The target is a MaoC-like domain-containing protein from Saccharothrix: MSVPAVGDRLAVVEVETISRERLREFAVVSGDDNPVHLDDEAARRGGLDGVVTHGMLVMAHLGRLVASAGALRSFKVRFTAPTPVGSRVTCGGKVVAVEAGTARLQVTAVREDGVTVARGEAVVEVRA

The starting design is an 87-residue minibinder: GDYEYYVVGVAVLEDGKVVIEEVDLDLSEKDKKKVAEAIKELAKELKKKGYTNLMFALEKEGGKVKIFAFKLDKPGLPVKVIDVEIQ

Predicted structure:
């Protein structure tokens, strides 16, 4: 296990294009059946261009990203823009601090059109 | 526009052992204990099913906390979601 340094970048995680079927499955498993995730007209009534992805589905991919750097100890994410169904999202991040066997990470999830949909901060324990 | 919400708090099942971190949610001490116990029970259940590396992501929603158990090595749908009622 290599020693992290401030400025080190995490290996990007590409989120596969999320289908409408995947969103229906997520709604069933999670109980989050908000129509903005399922019905284009409902989403448009809510001020969106159409159906958008559950934030927690993006969170799952950010979790894998941060876990690649070490044992996850804390993590929080702020969602800053919708992720339309069918979008391609890239999760990336970097080490911003290192202290006593831990690393602080800043992470983002970015749509293919350059819009940041999530920003997060995590602390991982780095194994020697 | 103003598209913003938070997912705060995480606990992990790591190498078959439960590591529960402090949850940064605006909860009373009673409700924090209730959430922590729910995570422990869920982790015990999932460990018996053979899961070894999970993230438990927490989201406060109205009068409850939703707990999502995600696989860390193959992200996608959660393997389980439970609700914990809070005050």
């Amino acid at each position: 296990m290599s020693v992290p340094a401030v400025g080190d970048r995490l290996a990007v995680v590409e989120v596969e294009t999320i289908s409408r079927e995947r969103l229906r499955e997520f709604a069933v498993v999670s109980g989050d059946d908000n129509p903005v995730h399922l019905d284009d007209e409902a989403a448009r009534r809510g001020g969106l261009d159409g159906v958008v992805t559950h934030g927690m589905l993006v969170m799952a991919h950010l979790g894998r990203l941060v876990a690649s750097a070490g044992a996850l100890r804390s993590f929080k994410v702020r969602f800053t823009a919708p992720t339309p169904v069918g979008s391609r999202v890239t999760c990336g991040g970097k080490v911003v601090a290192v202290e006593a066997g831990t690393a602080r990470l800043q992470v983002t999830a970015v749509r293919e059109d350059g819009v940041t949909v999530a920003r997060g901060e995590a602390v991982v324990e780095v194994r020697a | 526009g103003d598209y913003e919400y938070y997912v705060v708090g995480v606990a992990v099942l790591e190498d078959g052992k439960v590591v529960i971190e402090e949850v940064d949610l605006d909860l009373s001490e009673k409700d924090k204990k209730k959430v922590a116990e729910a995570i422990k029970e869920l982790a015990k259940e999932l460990k018996k099913k053979g899961y070894t590396n999970l993230m438990f992501a927490l989201e406060k929603e109205g009068g409850k906390v939703k707990i999502f158990a995600f696989k860390l090595d193959k992200p996608g749908l959660p393997v389980k979601v439970i609700d914990v009622e809070i005050q």

The site combines a target strand, running from L72 to F79 and continuing into a loop, with neighbouring helices that present F26, S30, M56, M59 and A60. The strand offers backbone hydrogen bonds, while the helices offer a largely nonpolar surface. All structures here are predicted, and every binding outcome is computed from them rather than measured. Each variant is made from the best design so far, called the incumbent, and changes always refer to binder residues.

The first variant combines D2S and Y5P. Binder D2 has no stable contact with the target, while Y5 forms a backbone hydrogen bond with target F79. In summary, the pair is a predicted improvement, and it becomes the incumbent. S2 remains free, and P5 only grazes target R78, F79 and T80. The bond to F79 passes to binder Y6, while binder V7 gains contact with target R78 and binder V8 with target M56. Proline has no backbone NH to donate, so it may encourage the strands to pair in a new register, although its effect cannot be separated from that of D2S.

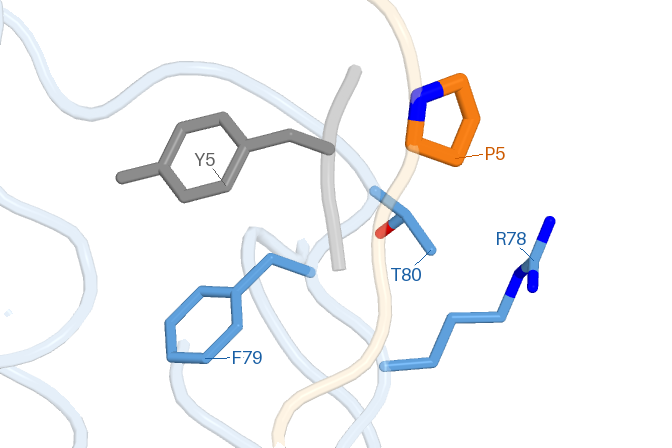
Y5P beside target R78, F79 and T80, with the old binder laid onto the new pose, the old side chain gray, the new one orange and target residues blue. In every panel, a dashed line is a polar contact in that particular model; the text counts only contacts that most of the models share.

The next variant makes Y3W and F68D. Binder Y3 rests against target T80, A81 and P82, and binder F68 against target F26, S30 and M56. After these changes, the predicted affinity is far lower, and the incumbent stays. W3 keeps contact with the target loop and makes a backbone hydrogen bond with F79, but D68 hardly reaches the former partners of the ring. Putting a short, charged group against a mostly nonpolar patch is the likelier cause, though the tryptophan may contribute.

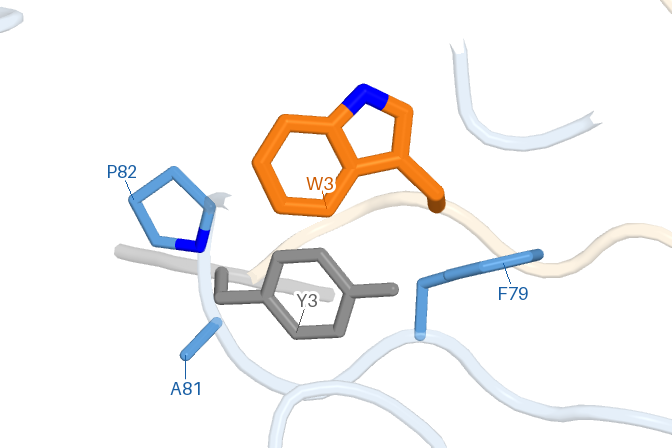
Y3W near target F79, A81 and P82, with the old binder laid onto the new pose.

V8W and V10L enlarge two side chains on the binder's first strand. V8 touches target M56, M59 and F79 and pairs its backbone with target V77, while V10 touches target F75. If these changes are made, binding is expected to be poorer, so neither is kept. L10 adds target L72 and S74, but W8 loses F79 and the bond to V77, and binder Y6 loses its backbone bond as well. The added bulk seems to pry the paired strands apart.

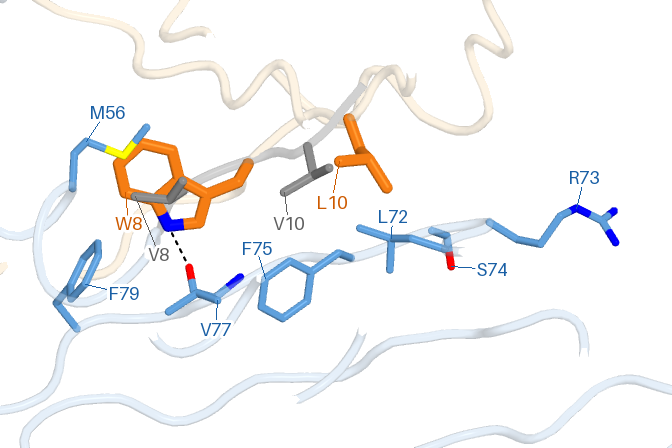
V8W and V10L among target residues including M56, L72, F75, V77 and F79.

G76Y and V81L alter the region facing the target helices. Binder G76 lies just within reach of target F26, A60 and H61, and binder V81 contacts target S30. The modelled effect is strongly unfavorable for binding, and the incumbent is retained. Y76 meets target R64, and L81 spreads over target S30, G31 and D32, with a backbone bond to S30. However, binder F68 loses target F26, and binder K66 trades its bond to S30 for a salt bridge with D32. The new contacts may displace more valuable ones.

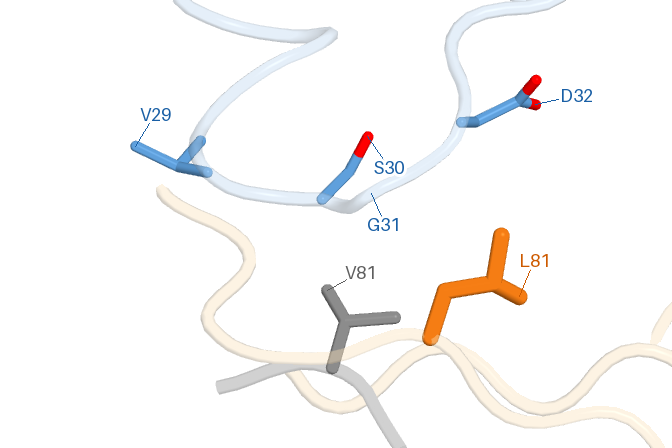
V81L beside target V29, S30, G31 and D32.

Y6G is now paired with E21K. Binder Y6 both lies against target F79 and bonds to its backbone, whereas binder E21 only brushes target S74, F75 and K76. The computed affinity of this pair trails that of the incumbent by a wide margin. K21 reaches target R73 and forms a salt bridge with target E125, yet G6 lets go of F79, and binder V8 loses its bond to target V77. Glycine removes the ring and makes the backbone more flexible, which probably frays the strand.

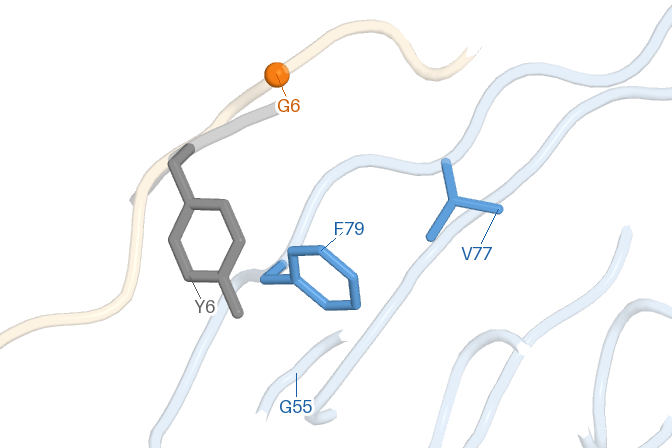
Y6G with target G55, V77 and F79.

Another variant joins Y6G to E14K. In the incumbent, Y6 holds target F79 and E14 forms a salt bridge with target R73. The prediction amounts to a large setback, and both changes are dropped. G6 makes only glancing contact, K14 merely skims target A71, and binder V8 comes away from target M56 and F79. A loosened strand and a positive charge placed near an arginine are both plausible costs.

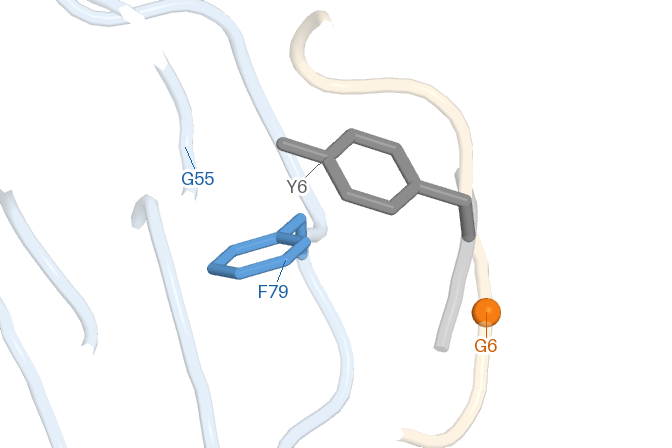
Y6G with target G55 and F79.

F68Y comes together with K71N. Binder F68 sits against target F26, S30 and M56, while K71 has no lasting target contact. After these changes, the predicted affinity is higher, and this variant becomes the incumbent, carrying D2S and Y5P with it. Y68 keeps the same partners and N71 stays clear of the target. Binder E61 is no longer close to the like charge of target D32, and binder L72 leaves target A67. Preserving the ring while easing a repulsion may help, but no new hydrogen bond appears, and neither change can take the credit alone.

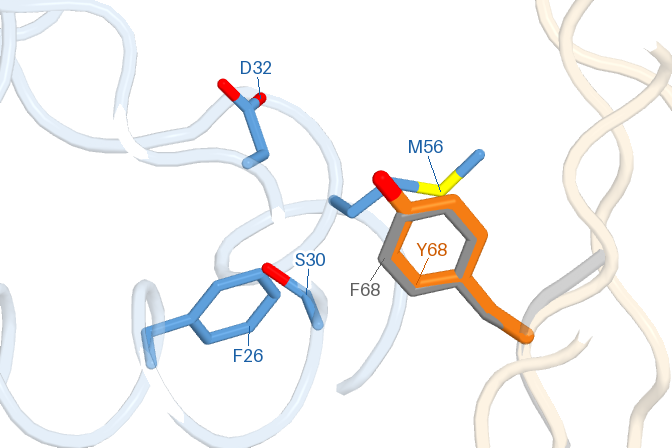
F68Y among target F26, S30, D32 and M56.

Y6E and F70Y are made on this new background. Y6 engages target F79, and binder F70 lies against target M56 and A60. If both changes are made, binding is predicted to be much poorer, so the incumbent stands. E6 preserves the backbone bond to F79 but loses the side-chain packing. Y70 keeps its neighbours and adds a hydrogen bond to the backbone of M56. Backbone pairing alone may be insufficient at position 6, or burying the new hydroxyl may cost more than its bond returns.

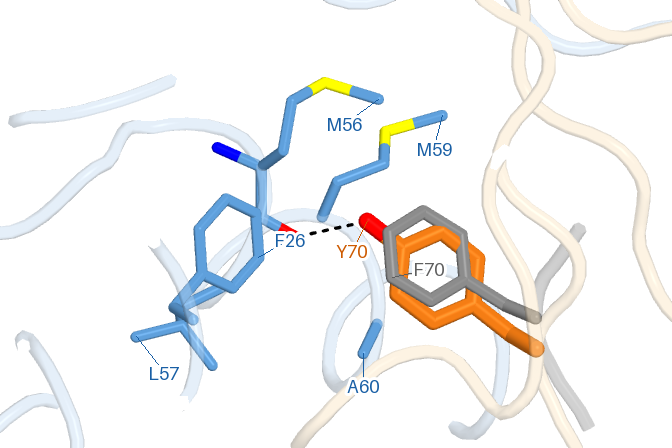
F70Y among target F26, M56, L57, M59 and A60.

The next variant combines Y6G with L13P. Y6 is the partner of target F79, while L13, further along the same binder strand, has no regular target contact. The computed effect is unfavorable for binding, and the pair is set aside. G6 again gives up both the packing and the backbone bond, and P13 makes no contact. Besides the loss at F79, proline may disturb the binder's own strand.

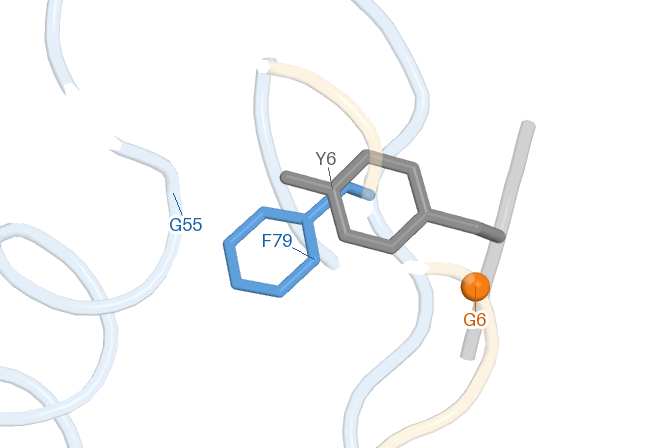
Y6G near target G55 and F79.

G9A is then tested with L13P. Binder G9 lightly touches target F75 and K76, and L13 has no target partner. The predicted affinity conferred by these changes falls below that of the incumbent. A9 only skims F75 and the interface is otherwise much the same, so the contacts do not explain the result. Strain from a proline within a strand is one possibility, and crowding by the new methyl group is another.

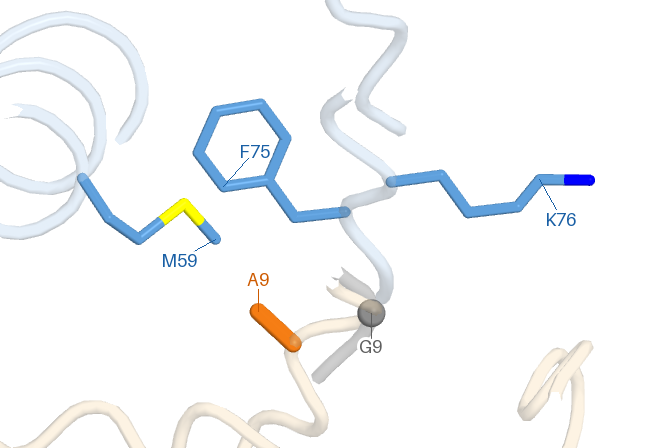
G9A beside target M59, F75 and K76.

Y6G and V7H change adjacent binder residues, which contact target F79 and R78 respectively. Taken together, they are a predicted setback and are not carried forward. H7 stays against R78 and adds a hydrogen bond to it, but G6 loses its hold on F79. Binder Y3 also leaves target T80, and binder V10 loses its backbone bond with target F75. The loosening appears to spread along the strand and outweigh the new bond.

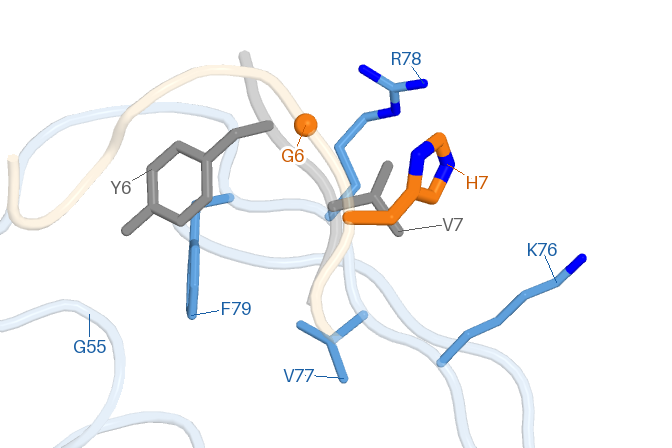
Y6G and V7H with target G55, K76, V77, R78 and F79.

V7H is next combined with L13P. Of the old residues, only V7 consistently contacts the target, at R78. After these changes, the modelled affinity is lower, and the incumbent remains. H7 still lies against R78 and P13 stays out of the interface, so the contacts offer no explanation. Every variant containing L13P has fared worse, which is consistent with damage to the strand, although the change has not been made alone.

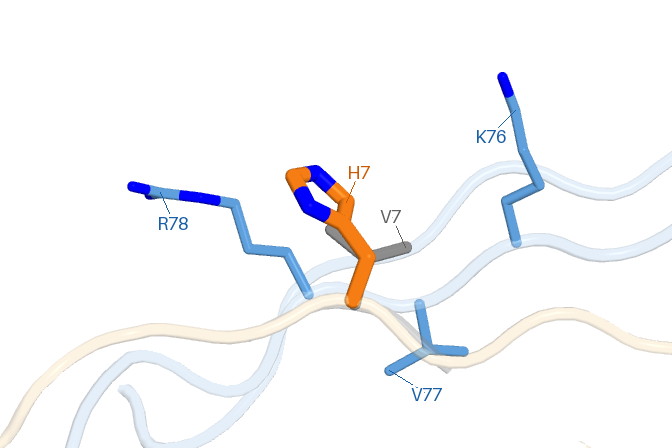
V7H beside target K76, V77 and R78.

A further variant pairs V7H with A43R. V7 rests on target R78, while A43 lies in the binder's helix without a stable target contact. With these changes, binding is expected to be comparable, and the incumbent is kept. H7 maintains the contact with R78, and R43 gains none. Unless the two effects cancel, histidine is tolerated at position 7, which points to Y6G and L13P as the liabilities in its earlier pairings.

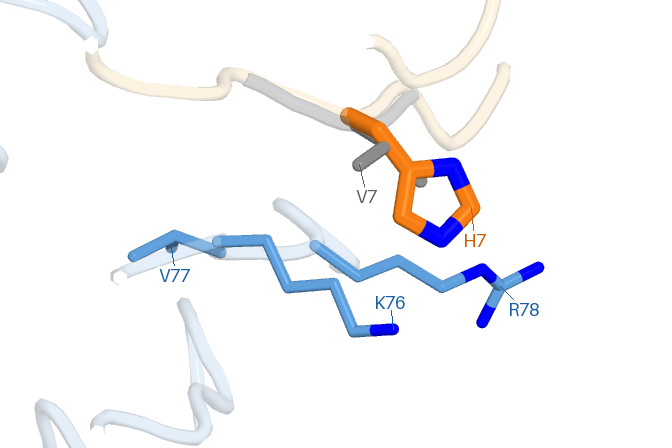
V7H with target K76, V77 and R78.

Y68N and P75H both face the target helices. Binder Y68 covers target F26, S30 and M56, and binder P75 nestles against target A60, H61 and R64. The predicted effect on binding is strongly unfavorable, and the variant is discarded. The binder cannot be placed reliably on the target, so no new contacts can be described. As with F68D, loss of the aromatic ring is a reasonable suspect, but replacing proline could also reshape the binder loop.

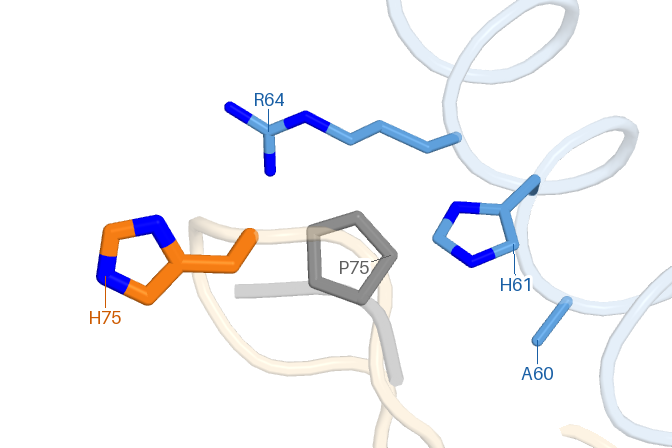
P75H with target A60, H61 and R64.

M55L and A57L lie on the binder's third strand. M55 reaches target M59, G63, L72 and F75, and A57 touches target M56. The computed affinity of this variant falls far short of the incumbent's. L55 retains only G63, L57 extends to target M59, A60 and F75, and the binder shifts position. Its first strand loses the backbone bond to target F79 and the contacts of V7 with R78 and V8 with M56. Branched leucine may fit less well than flexible methionine, and the extra bulk at position 57 may act as a wedge.

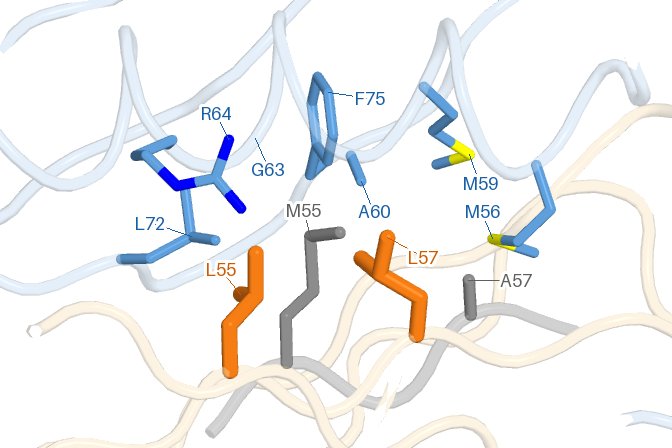
M55L and A57L among target residues including M56, M59, A60, G63 and F75.

V7F and V12E replace binder valines that lie against target R78 and R73 respectively. In summary, the prediction is a setback, and both valines stay. F7 and E12 keep the same partners, and the glutamate forms no salt bridge with R73. The contacts leave the loss unexplained, though valine strongly favors strand structure and replacing it may weaken this segment.

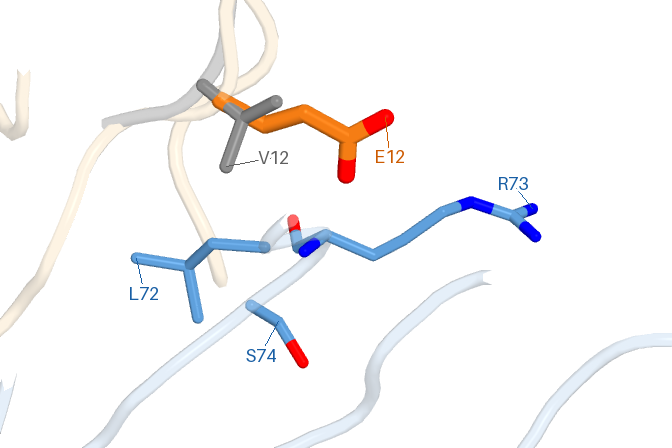
V12E beside target L72, R73 and S74.

E21Y and L72Y introduce tyrosines into binder loops. E21 contacts target S74, and binder L72 contacts target G63. After these changes, the predicted affinity is much lower, and the incumbent holds. Y21 adds packing and a hydrogen bond to the backbone of target R73, while Y72 meets target A67 instead of G63. Meanwhile, binder V10 loses its bond to target F75 and binder M55 loses target M59. Accommodating the larger rings probably disturbs the center of the interface.

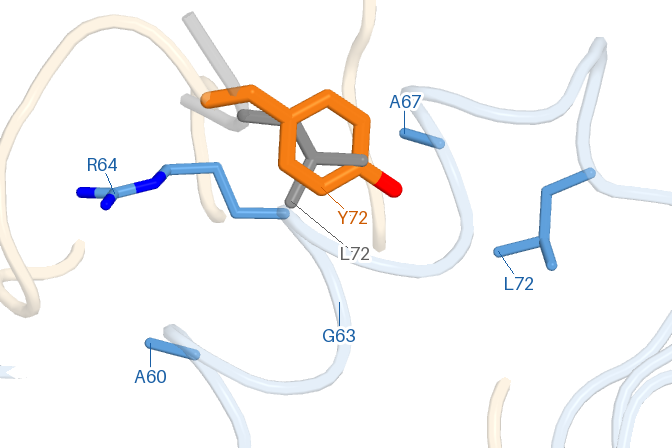
Binder L72Y near target A60, G63, R64, A67 and L72.

The best design overall carries D2S, Y5P, F68Y and K71N, has a confidently modelled interface, and is predicted to bind far better than the start: GSYEPYVVGVAVLEDGKVVIEEVDLDLSEKDKKKVAEAIKELAKELKKKGYTNLMFALEKEGGKVKIYAFNLDKPGLPVKVIDVEIQ

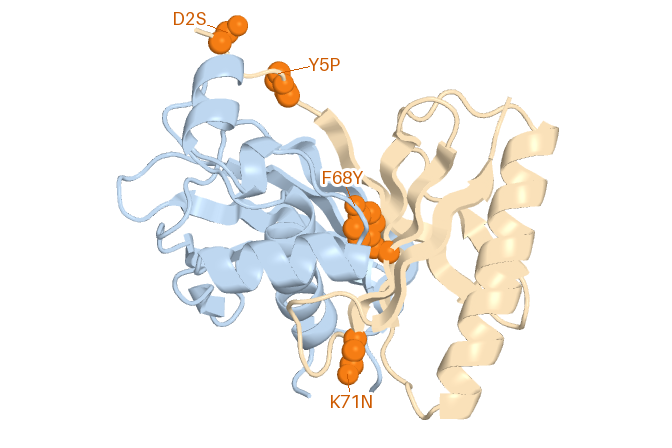
The whole final complex, with the target pale blue, the binder pale orange and side chains that differ from the start shown as orange spheres.

For this target, the predictions favor a binder strand whose positions 6, 8 and 10 pair with the backbone of target F79, V77 and F75. That arrangement appears with proline just before the strand, tyrosine at 6 and compact valines at 8 and 10. Position 7 seems to accept histidine as well as valine, and glutamate at 14 complements target R73. Against the target helices, the favored binder has an aromatic ring at 68, phenylalanine at 70, flexible methionine at 55 and small alanine at 57, bordered by nonpolar L72, P75, L77, P78 and V81.

The predictions disfavor variants that remove the ring at 6 or 68, put proline inside the pairing strand, or enlarge side chains that already fit closely. Because the changes come in pairs, these assignments to single positions remain inferences. Across the variants, an added hydrogen bond or salt bridge does not improve predicted binding when strand pairing or nonpolar packing is lost along with it.